A phenylalanine sits in a loop just ahead of a leucine-rich helix, forming a greasy patch on a polyhydroxyalkanoic acid system protein from Gammaproteobacteria. That protein is our target, and the starting design is a helical minibinder of 71 residues.

Target sequence: MAFRISLPGVTGALAGTGLHFLTAIQIESMSTIDIRSLHTLNHDAALIAADELAQDLAQKFAIDYGWDGDVIHFERPGVHGQIEVHDQRIEIRAHLGFLLIMLKPAIEQEIVRYLREHFGCDI

Starting binder: SEERRRGLRELWAGIQAPYRKESRKLSSMERRLKAMGDAAAEELREVRRMLRDLDAEFASLAALFDRLLRQ

Predicted complex (target, then binder):
């Protein structure tokens, strides 16, 4: 269960030390990648293309992944995400940890490039 | 090339600095919450989780940049 609270009282009691407990808890809502697009592939071709995207991300960013039905789940320290493959739509969602945010633009750029080149997405 | 490696080192330094800053902040919180005993037990567990996650993230990035700099 995610723990999302603002602790103004605790932060206030510790303020003399420079502690930023609110910031640490707020960072729990981690930066997200949320890319959704229509695609032009038949379903089997979309599954193959999604696996190739996952392999590319795994190789470039050291991410492990596996399939559960038509959903790819991927995981590494600082990344939790999934790719959902629908008949006419692909959805990619990921949550990035405190340091992996530095790589967010590179990860997004690679996803957008792949979707354009291999899924026929107009994005 | 040496320009590529310099760029990677600068990027890596840009990750190391916020890691050190956040690690110091969370470690300071941990010490204070530990001193508060049972009254702060849940907060202490959460800060310890944050430290473990931060350290794992950093170690994983260190391995990635070590690989990229060898190329």
């Amino acid at each position: 269960m995610a723990f999302r609270i603002s602790l103004p009282g605790v932060t206030g009691a510790l303020a003399g030390t420079g502690l930023h407990f609110l910031t640490a808890i707020q960072i729990e809502s981690m930066s997200t990648i949320d890319i959704r697009s229509l695609h032009t592939l038949n379903h089997d071709a979309a599954l193959i293309a999604a696996d190739e995207l996952a392999q590319d991300l795994a190789q470039k960013f050291a991410i492990d992944y596996g399939w559960d039905g038509d959903v790819i789940h991927f995981e590494r320290p600082g990344v939790h995400g999934q790719i959902e493959v629908h008949d006419q739509r692909i959805e990619i969602r990921a949550h990035l940890g405190f340091l992996l945010i530095m790589l967010k633009p590179a990860i997004e750029q690679e996803i957008v490039r792949y979707l354009r080149e291999h899924f026929g997405c107009d994005i | 090339s040496e320009e590529r490696r310099r760029g990677l080192r600068e990027l890596w330094a840009g990750i190391q600095a916020p890691y050190r800053k956040e690690s110091r902040k969370l470690s300071s919180m941990e010490r204070r919450l530990k001193a508060m005993g049972d009254a702060a037990a849940e907060e202490l567990r959460e800060v310890r989780r944050m430290l473990r996650d931060l350290d794992a993230e950093f170690a994983s990035l260190a391995a990635l940049f070590d690989r990229l700099l060898r190329q």

The phenylalanine is the target's Phe98, followed by Leu99, Leu100, Met102 and Leu103. Each candidate makes swaps in the best binder so far, the incumbent, and is compared with it. All structures and outcomes here are computed, with none measured in an experiment.

## Glu22 and Arg67

What happens with methionine in place of Glu22 and glutamate in place of Arg67? Glu22 rests against target Phe98, while Arg67 hydrogen-bonds to the backbone of target Gln59.

Prediction: The candidate ranks far lower, with no reliable binding pose. Glutamate cannot donate arginine's hydrogen bond, but either swap could be responsible.

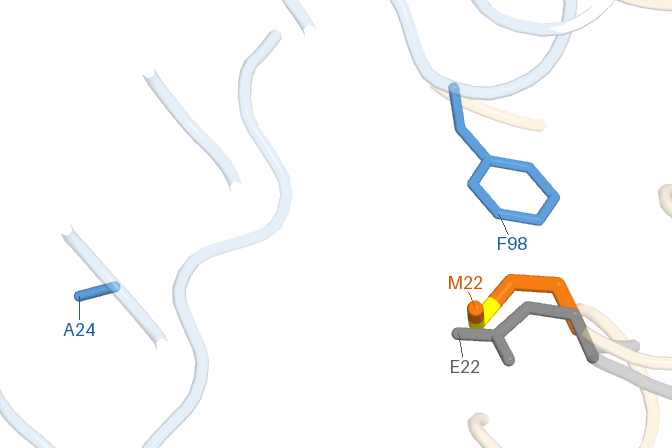
Methionine in place of Glu22 near target Ala24 and Phe98, with the old side chain gray, the new one orange and target residues blue. In every panel, a dashed line is a polar contact in that particular model; the discussion ignores those that don't recur across predictions.

## Lys25

Does arginine in place of Lys25 matter? This first-helix lysine has no lasting contact with the target.

Prediction: Predicted affinity rises, and Arg25 joins the incumbent. The pose shifts, but arginine finds no steady partner either, so the contacts leave the gain unexplained.

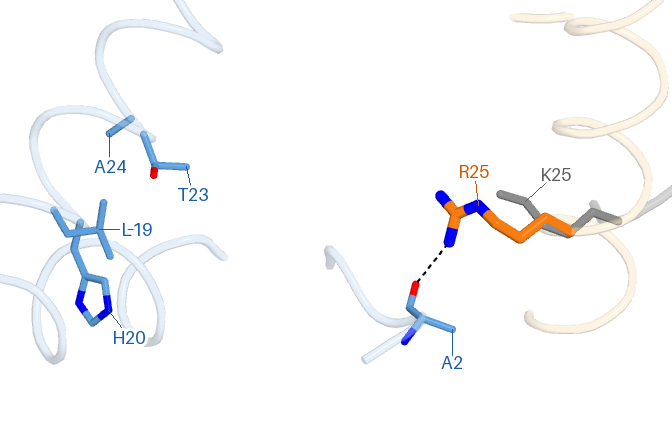
Arginine in place of Lys25, with target Ala2, Leu19, His20, Thr23 and Ala24.

## Tyr19 and Leu33

How about leucine in place of Tyr19 and histidine in place of Leu33? Tyr19 lies against target Leu99; Leu33 makes no regular contact.

Prediction: This pair is far inferior by the score, and its placement is uncertain. Leucine may cover target Leu99 less well than a broad ring, though histidine could also disturb the binder's fold.

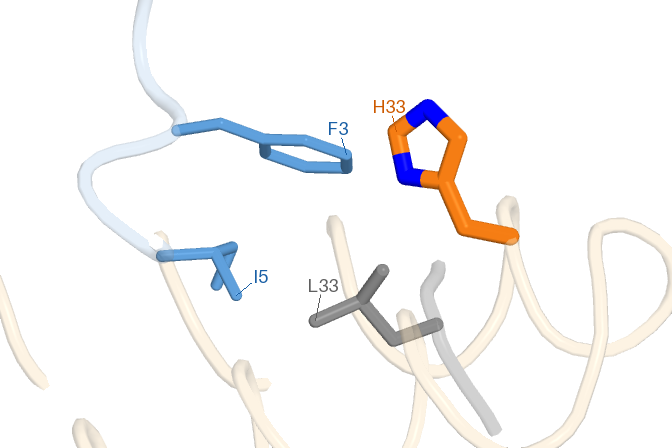
Histidine in place of Leu33, overlaid on the earlier pose, with target Phe3 and Ile5.

## Glu46 and Leu61

What follows from tryptophan in place of Glu46 and glycine in place of Leu61? In the second helix, Glu46 touches target Ile5, and Leu61 meets target Leu99 and Leu100.

Prediction: A much weaker binder is expected, without a dependable pose. Glycine removes a hydrophobic side chain and tends to loosen helices, although the bulky tryptophan may contribute.

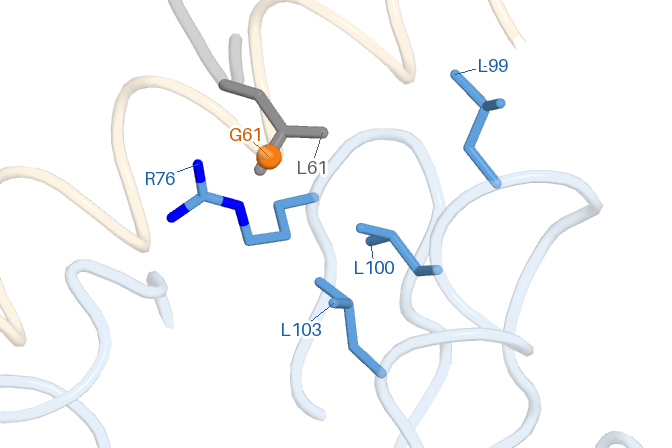
Glycine in place of Leu61, with target Arg76, Leu99, Leu100 and Leu103.

## Leu64

What does histidine in place of Leu64 do? The leucine nestles against target Phe61.

Prediction: The swap is predicted to destabilize the complex severely, and no clear pose emerges. A polar ring is probably a poor substitute for leucine against this nonpolar partner.

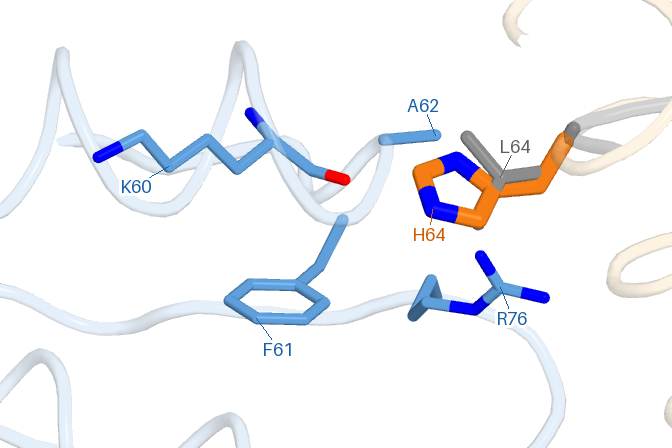
Histidine in place of Leu64, overlaid on the earlier pose, with target Lys60, Phe61, Ala62 and Arg76.

## Ser60 and Arg67

How does the binder fare with glutamate in place of Ser60 and histidine in place of Arg67? Ser60 hydrogen-bonds to target Arg76 and touches target Pro77. Arg67 reaches the target's Gln59 backbone.

Prediction: Predicted affinity falls sharply, and the model cannot settle on a pose. Glutamate complements arginine's charge but may not fit serine's space, while histidine lacks arginine's reach. Their effects cannot be separated.

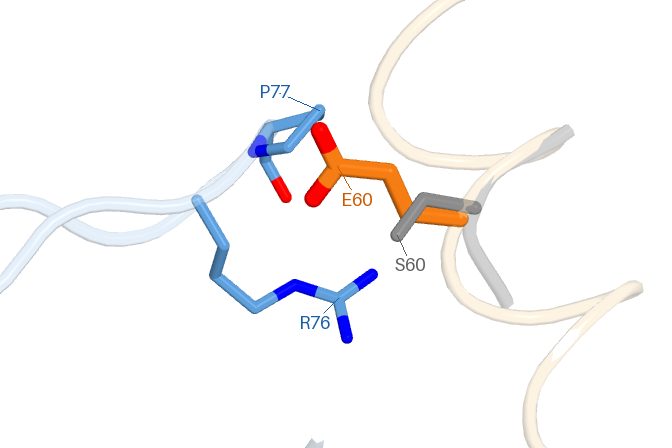
Glutamate in place of Ser60, overlaid on the earlier pose, with target Arg76 and Pro77.

## Ala56 and Arg67

What about lysine in place of Ala56 and tyrosine in place of Arg67? Ala56 only grazes target Pro77, and Arg67 bonds to target Gln59.

Prediction: The candidate ranks lower. In a shifted pose, Lys56 still just grazes the proline, while Tyr67 has no steady partner. The missing hydrogen bond is a plausible cause, though untested alone.

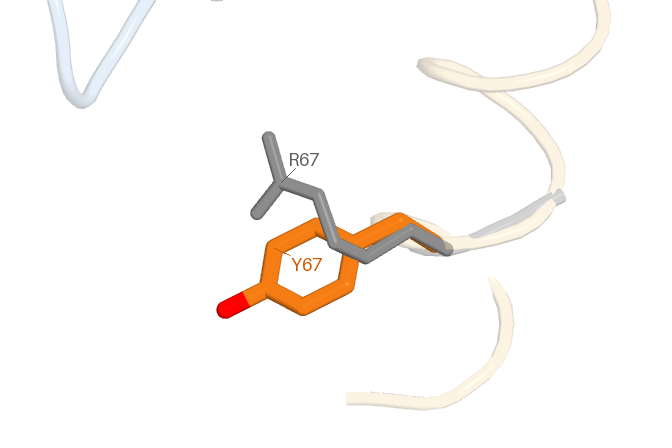
Tyrosine in place of Arg67, with the old binder overlaid on the new pose and no target residue close enough to draw.

## Ala17 and Ala59

What comes of glutamate in place of Ala17 and proline in place of Ala59? Neither alanine consistently touches the target.

Prediction: The pair is superior by the score, and both swaps are kept. Neither new residue engages the target, but the pose shifts and binder Glu43 meets target Val10. Proline often bends helices, so a changed shape might help; neither swap can claim the credit alone.

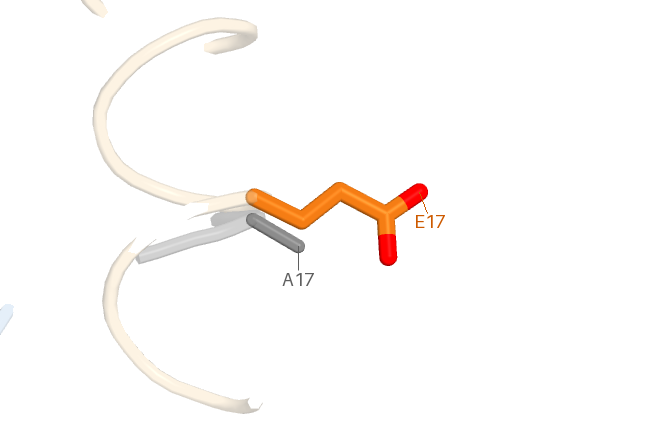
Glutamate in place of Ala17, with the old binder overlaid on the new pose and no target residue close enough to draw.

## Glu10 and Gly14

How do arginine in place of Glu10 and alanine in place of Gly14 perform? Glu10 has no stable target contact, and Gly14 brushes target Met102.

Prediction: This is expected to be a stronger binder, and it becomes the incumbent. Arg10 gains no partner, and Ala14 still only brushes the methionine. The pose shifts and binder Glu43 leaves target Val10, so that contact seems dispensable. Alanine may steady the helix, but the contacts offer no explanation.

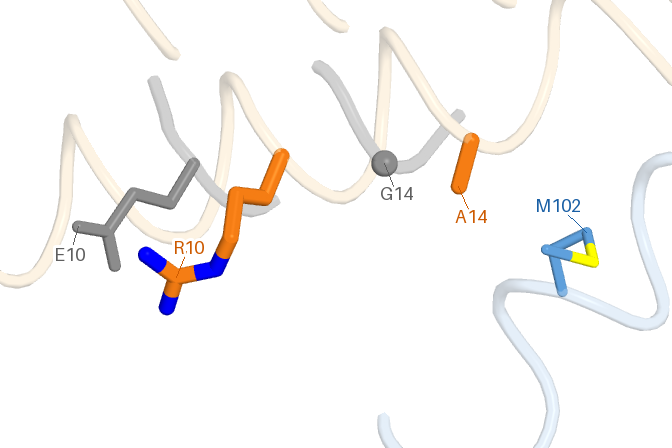
Alanine in place of Gly14 and arginine in place of Glu10, with target Met102.

## Met50

What is the effect of alanine in place of Met50? This second-helix methionine has no persistent target contact.

Prediction: The ranking is essentially unchanged, so the incumbent stays. The pose moves and Ala50 also lacks a partner, suggesting that the long side chain adds little.

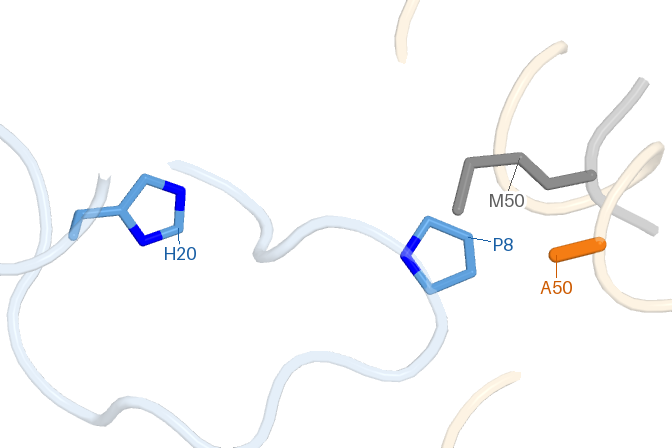
Alanine in place of Met50, with target Pro8 and His20.

## Pro18 and Glu57

What happens with serine in place of Pro18 and asparagine in place of Glu57? Pro18 skims target Phe98 and Leu99. Glu57 sits against target Gly78, Gly97, Leu99 and Leu100, and hydrogen-bonds to the backbone of target Phe98, Leu99 and Leu100.

Prediction: The candidate ranks far lower and has no trustworthy pose. Backbone NH groups at the start of a helix welcome a carboxylate, which the shorter, neutral asparagine probably cannot mimic. Serine may also play a part.

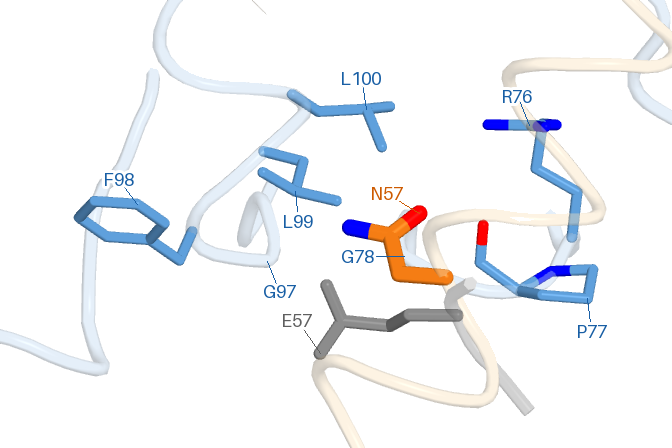
Asparagine in place of Glu57, with target Arg76, Pro77, Gly78 and Gly97 through Leu100.

## Pro18 and Gln71

What about alanine in place of Pro18 and glutamate in place of Gln71? Pro18 lightly touches target Phe98 and Leu99; the terminal Gln71 has no steady partner.

Prediction: Predicted affinity holds about level, and neither swap is kept. As the pose shifts, Ala18 skims the same residues plus target Met102, binder Ile15 loses target Leu99, and Glu71 stays unengaged. Proline seems unnecessary here.

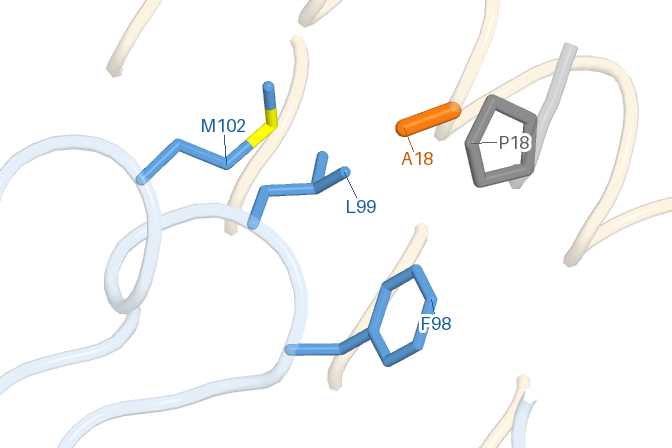
Alanine in place of Pro18, with target Phe98, Leu99 and Met102.

## Glu57

What does aspartate in place of Glu57 do? The glutamate binds the target backbone from Phe98 to Leu100.

Prediction: It is far inferior by the score, leaving the pose unresolved. Aspartate keeps the charge but is one carbon shorter, so reach probably matters. That would also fit the asparagine candidate.

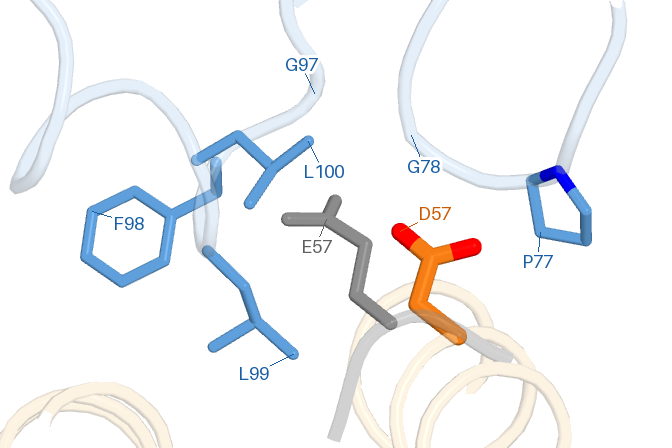
Aspartate in place of Glu57, with target Pro77, Gly78 and Gly97 through Leu100.

## Met50 and Gln71

How do alanine in place of Met50 and glutamate in place of Gln71 combine? Neither original residue holds onto the target.

Prediction: The candidate ranks about even with the incumbent, which stays. Neither replacement makes a lasting contact, consistent with both positions being peripheral.

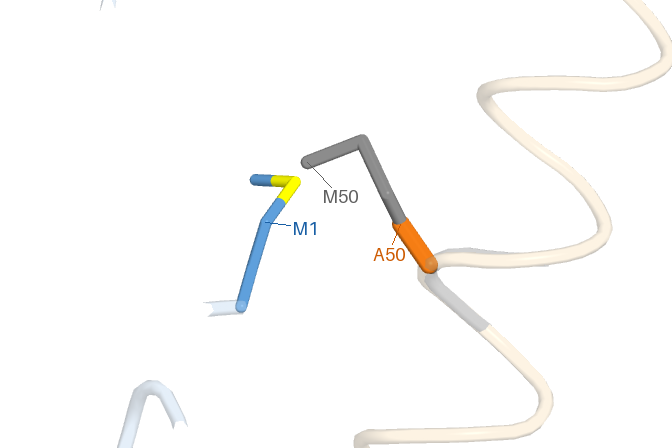
Alanine in place of Met50, with the old binder overlaid on the new pose and target Met1.

## Tyr19 and Leu54

What follows from histidine in place of Tyr19 and methionine in place of Leu54? Both original residues press on target Leu99, and Leu54 also meets target Phe98.

Prediction: The pair is predicted to destabilize the complex greatly, with no convincing pose. Histidine is smaller and more polar than tyrosine, and methionine more flexible than leucine; either might spoil the fit.

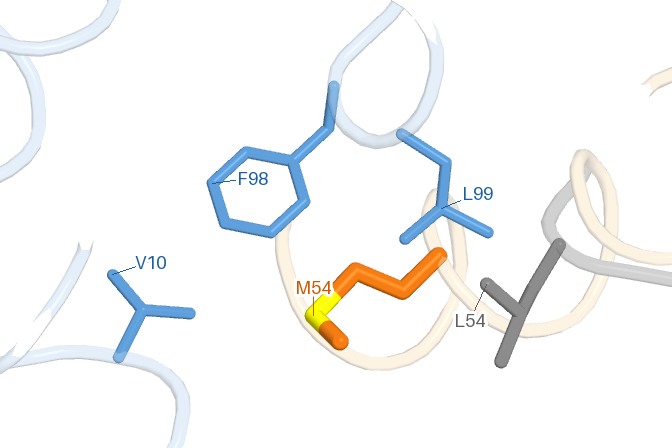
Methionine in place of Leu54, with target Val10, Phe98 and Leu99.

## Glu22

How does tryptophan in place of Glu22 fare? The glutamate lies alongside target Phe98.

Prediction: Predicted affinity falls steeply, and no firm pose is found. Together with the earlier methionine candidate, this hints that the position prefers a polar side chain despite its aromatic neighbor. Tryptophan may also be too bulky.

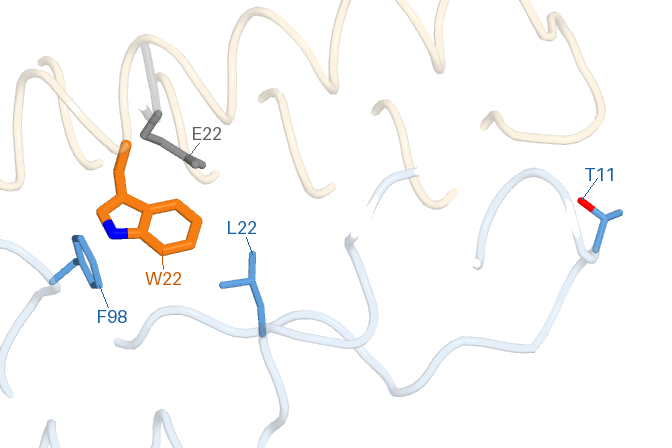
Tryptophan in place of Glu22, with target Thr11, Leu22 and Phe98.

## Met50 and Leu61

What comes of asparagine in place of Met50 and methionine in place of Leu61? Met50 has no steady partner, while Leu61 now contacts target Leu99, Leu100 and Leu103.

Prediction: A far weaker binder is expected. The pose shifts, Asn50 grazes target Arg4, and Met61 keeps the same partners, so the contacts do not explain the drop. Leucine's branched shape may fit better, or asparagine may weaken the helix.

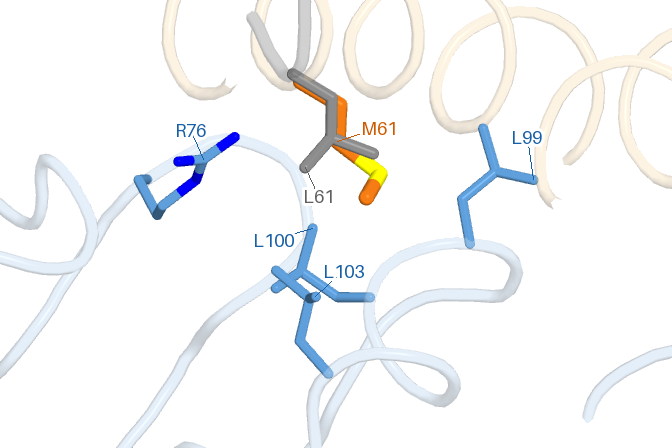
Methionine in place of Leu61, with target Arg76, Leu99, Leu100 and Leu103.

## What this target wants

The best design carries Arg10, Ala14, Glu17, Arg25 and Pro59. It ranks far higher than the start, with a confidently predicted interface.

Final binder: SEERRRGLRRLWAAIQEPYRKESRRLSSMERRLKAMGDAAAEELREVRRMLRDLDAEFPSLAALFDRLLRQ

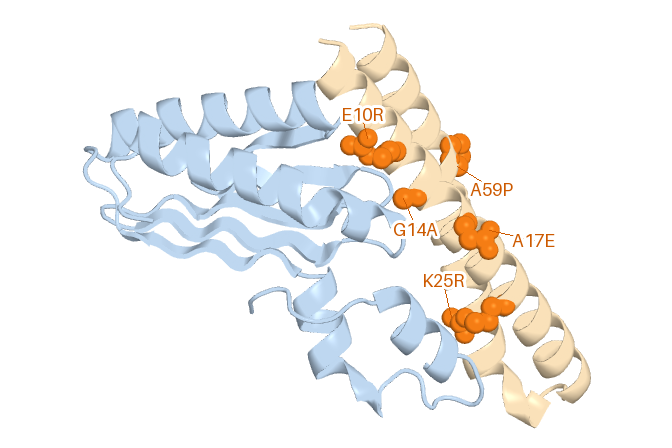
The final complex, with the target pale blue, the binder pale orange and side chains that differ from the start as orange spheres.

The predictions favor hydrophobic cover for the target's greasy patch. Binder Ile15, Tyr19, Leu54, Phe58 and Leu61 surround target Leu99, while binder Leu11, Leu61 and Phe65 meet target Leu103, and binder Leu64 rests on target Phe61. Several of these were never swapped, so their roles rest on the modelled structure.

Among the binder's polar residues, the predictions favor a full-length glutamate at 57 for the target's Phe98 to Leu100 backbone, and glutamate at 22 beside target Phe98. Evidence for a small hydrogen-bonding residue at 60, facing target Arg76, and arginine at 67, reaching target Gln59, comes only from paired swaps.

They argue against shortening Glu57, putting histidine at 64 or adding hydrophobic bulk at 22. Every predicted gain comes from positions with little or no target contact, so the favored approach is to preserve the contacting side chains and vary their surroundings.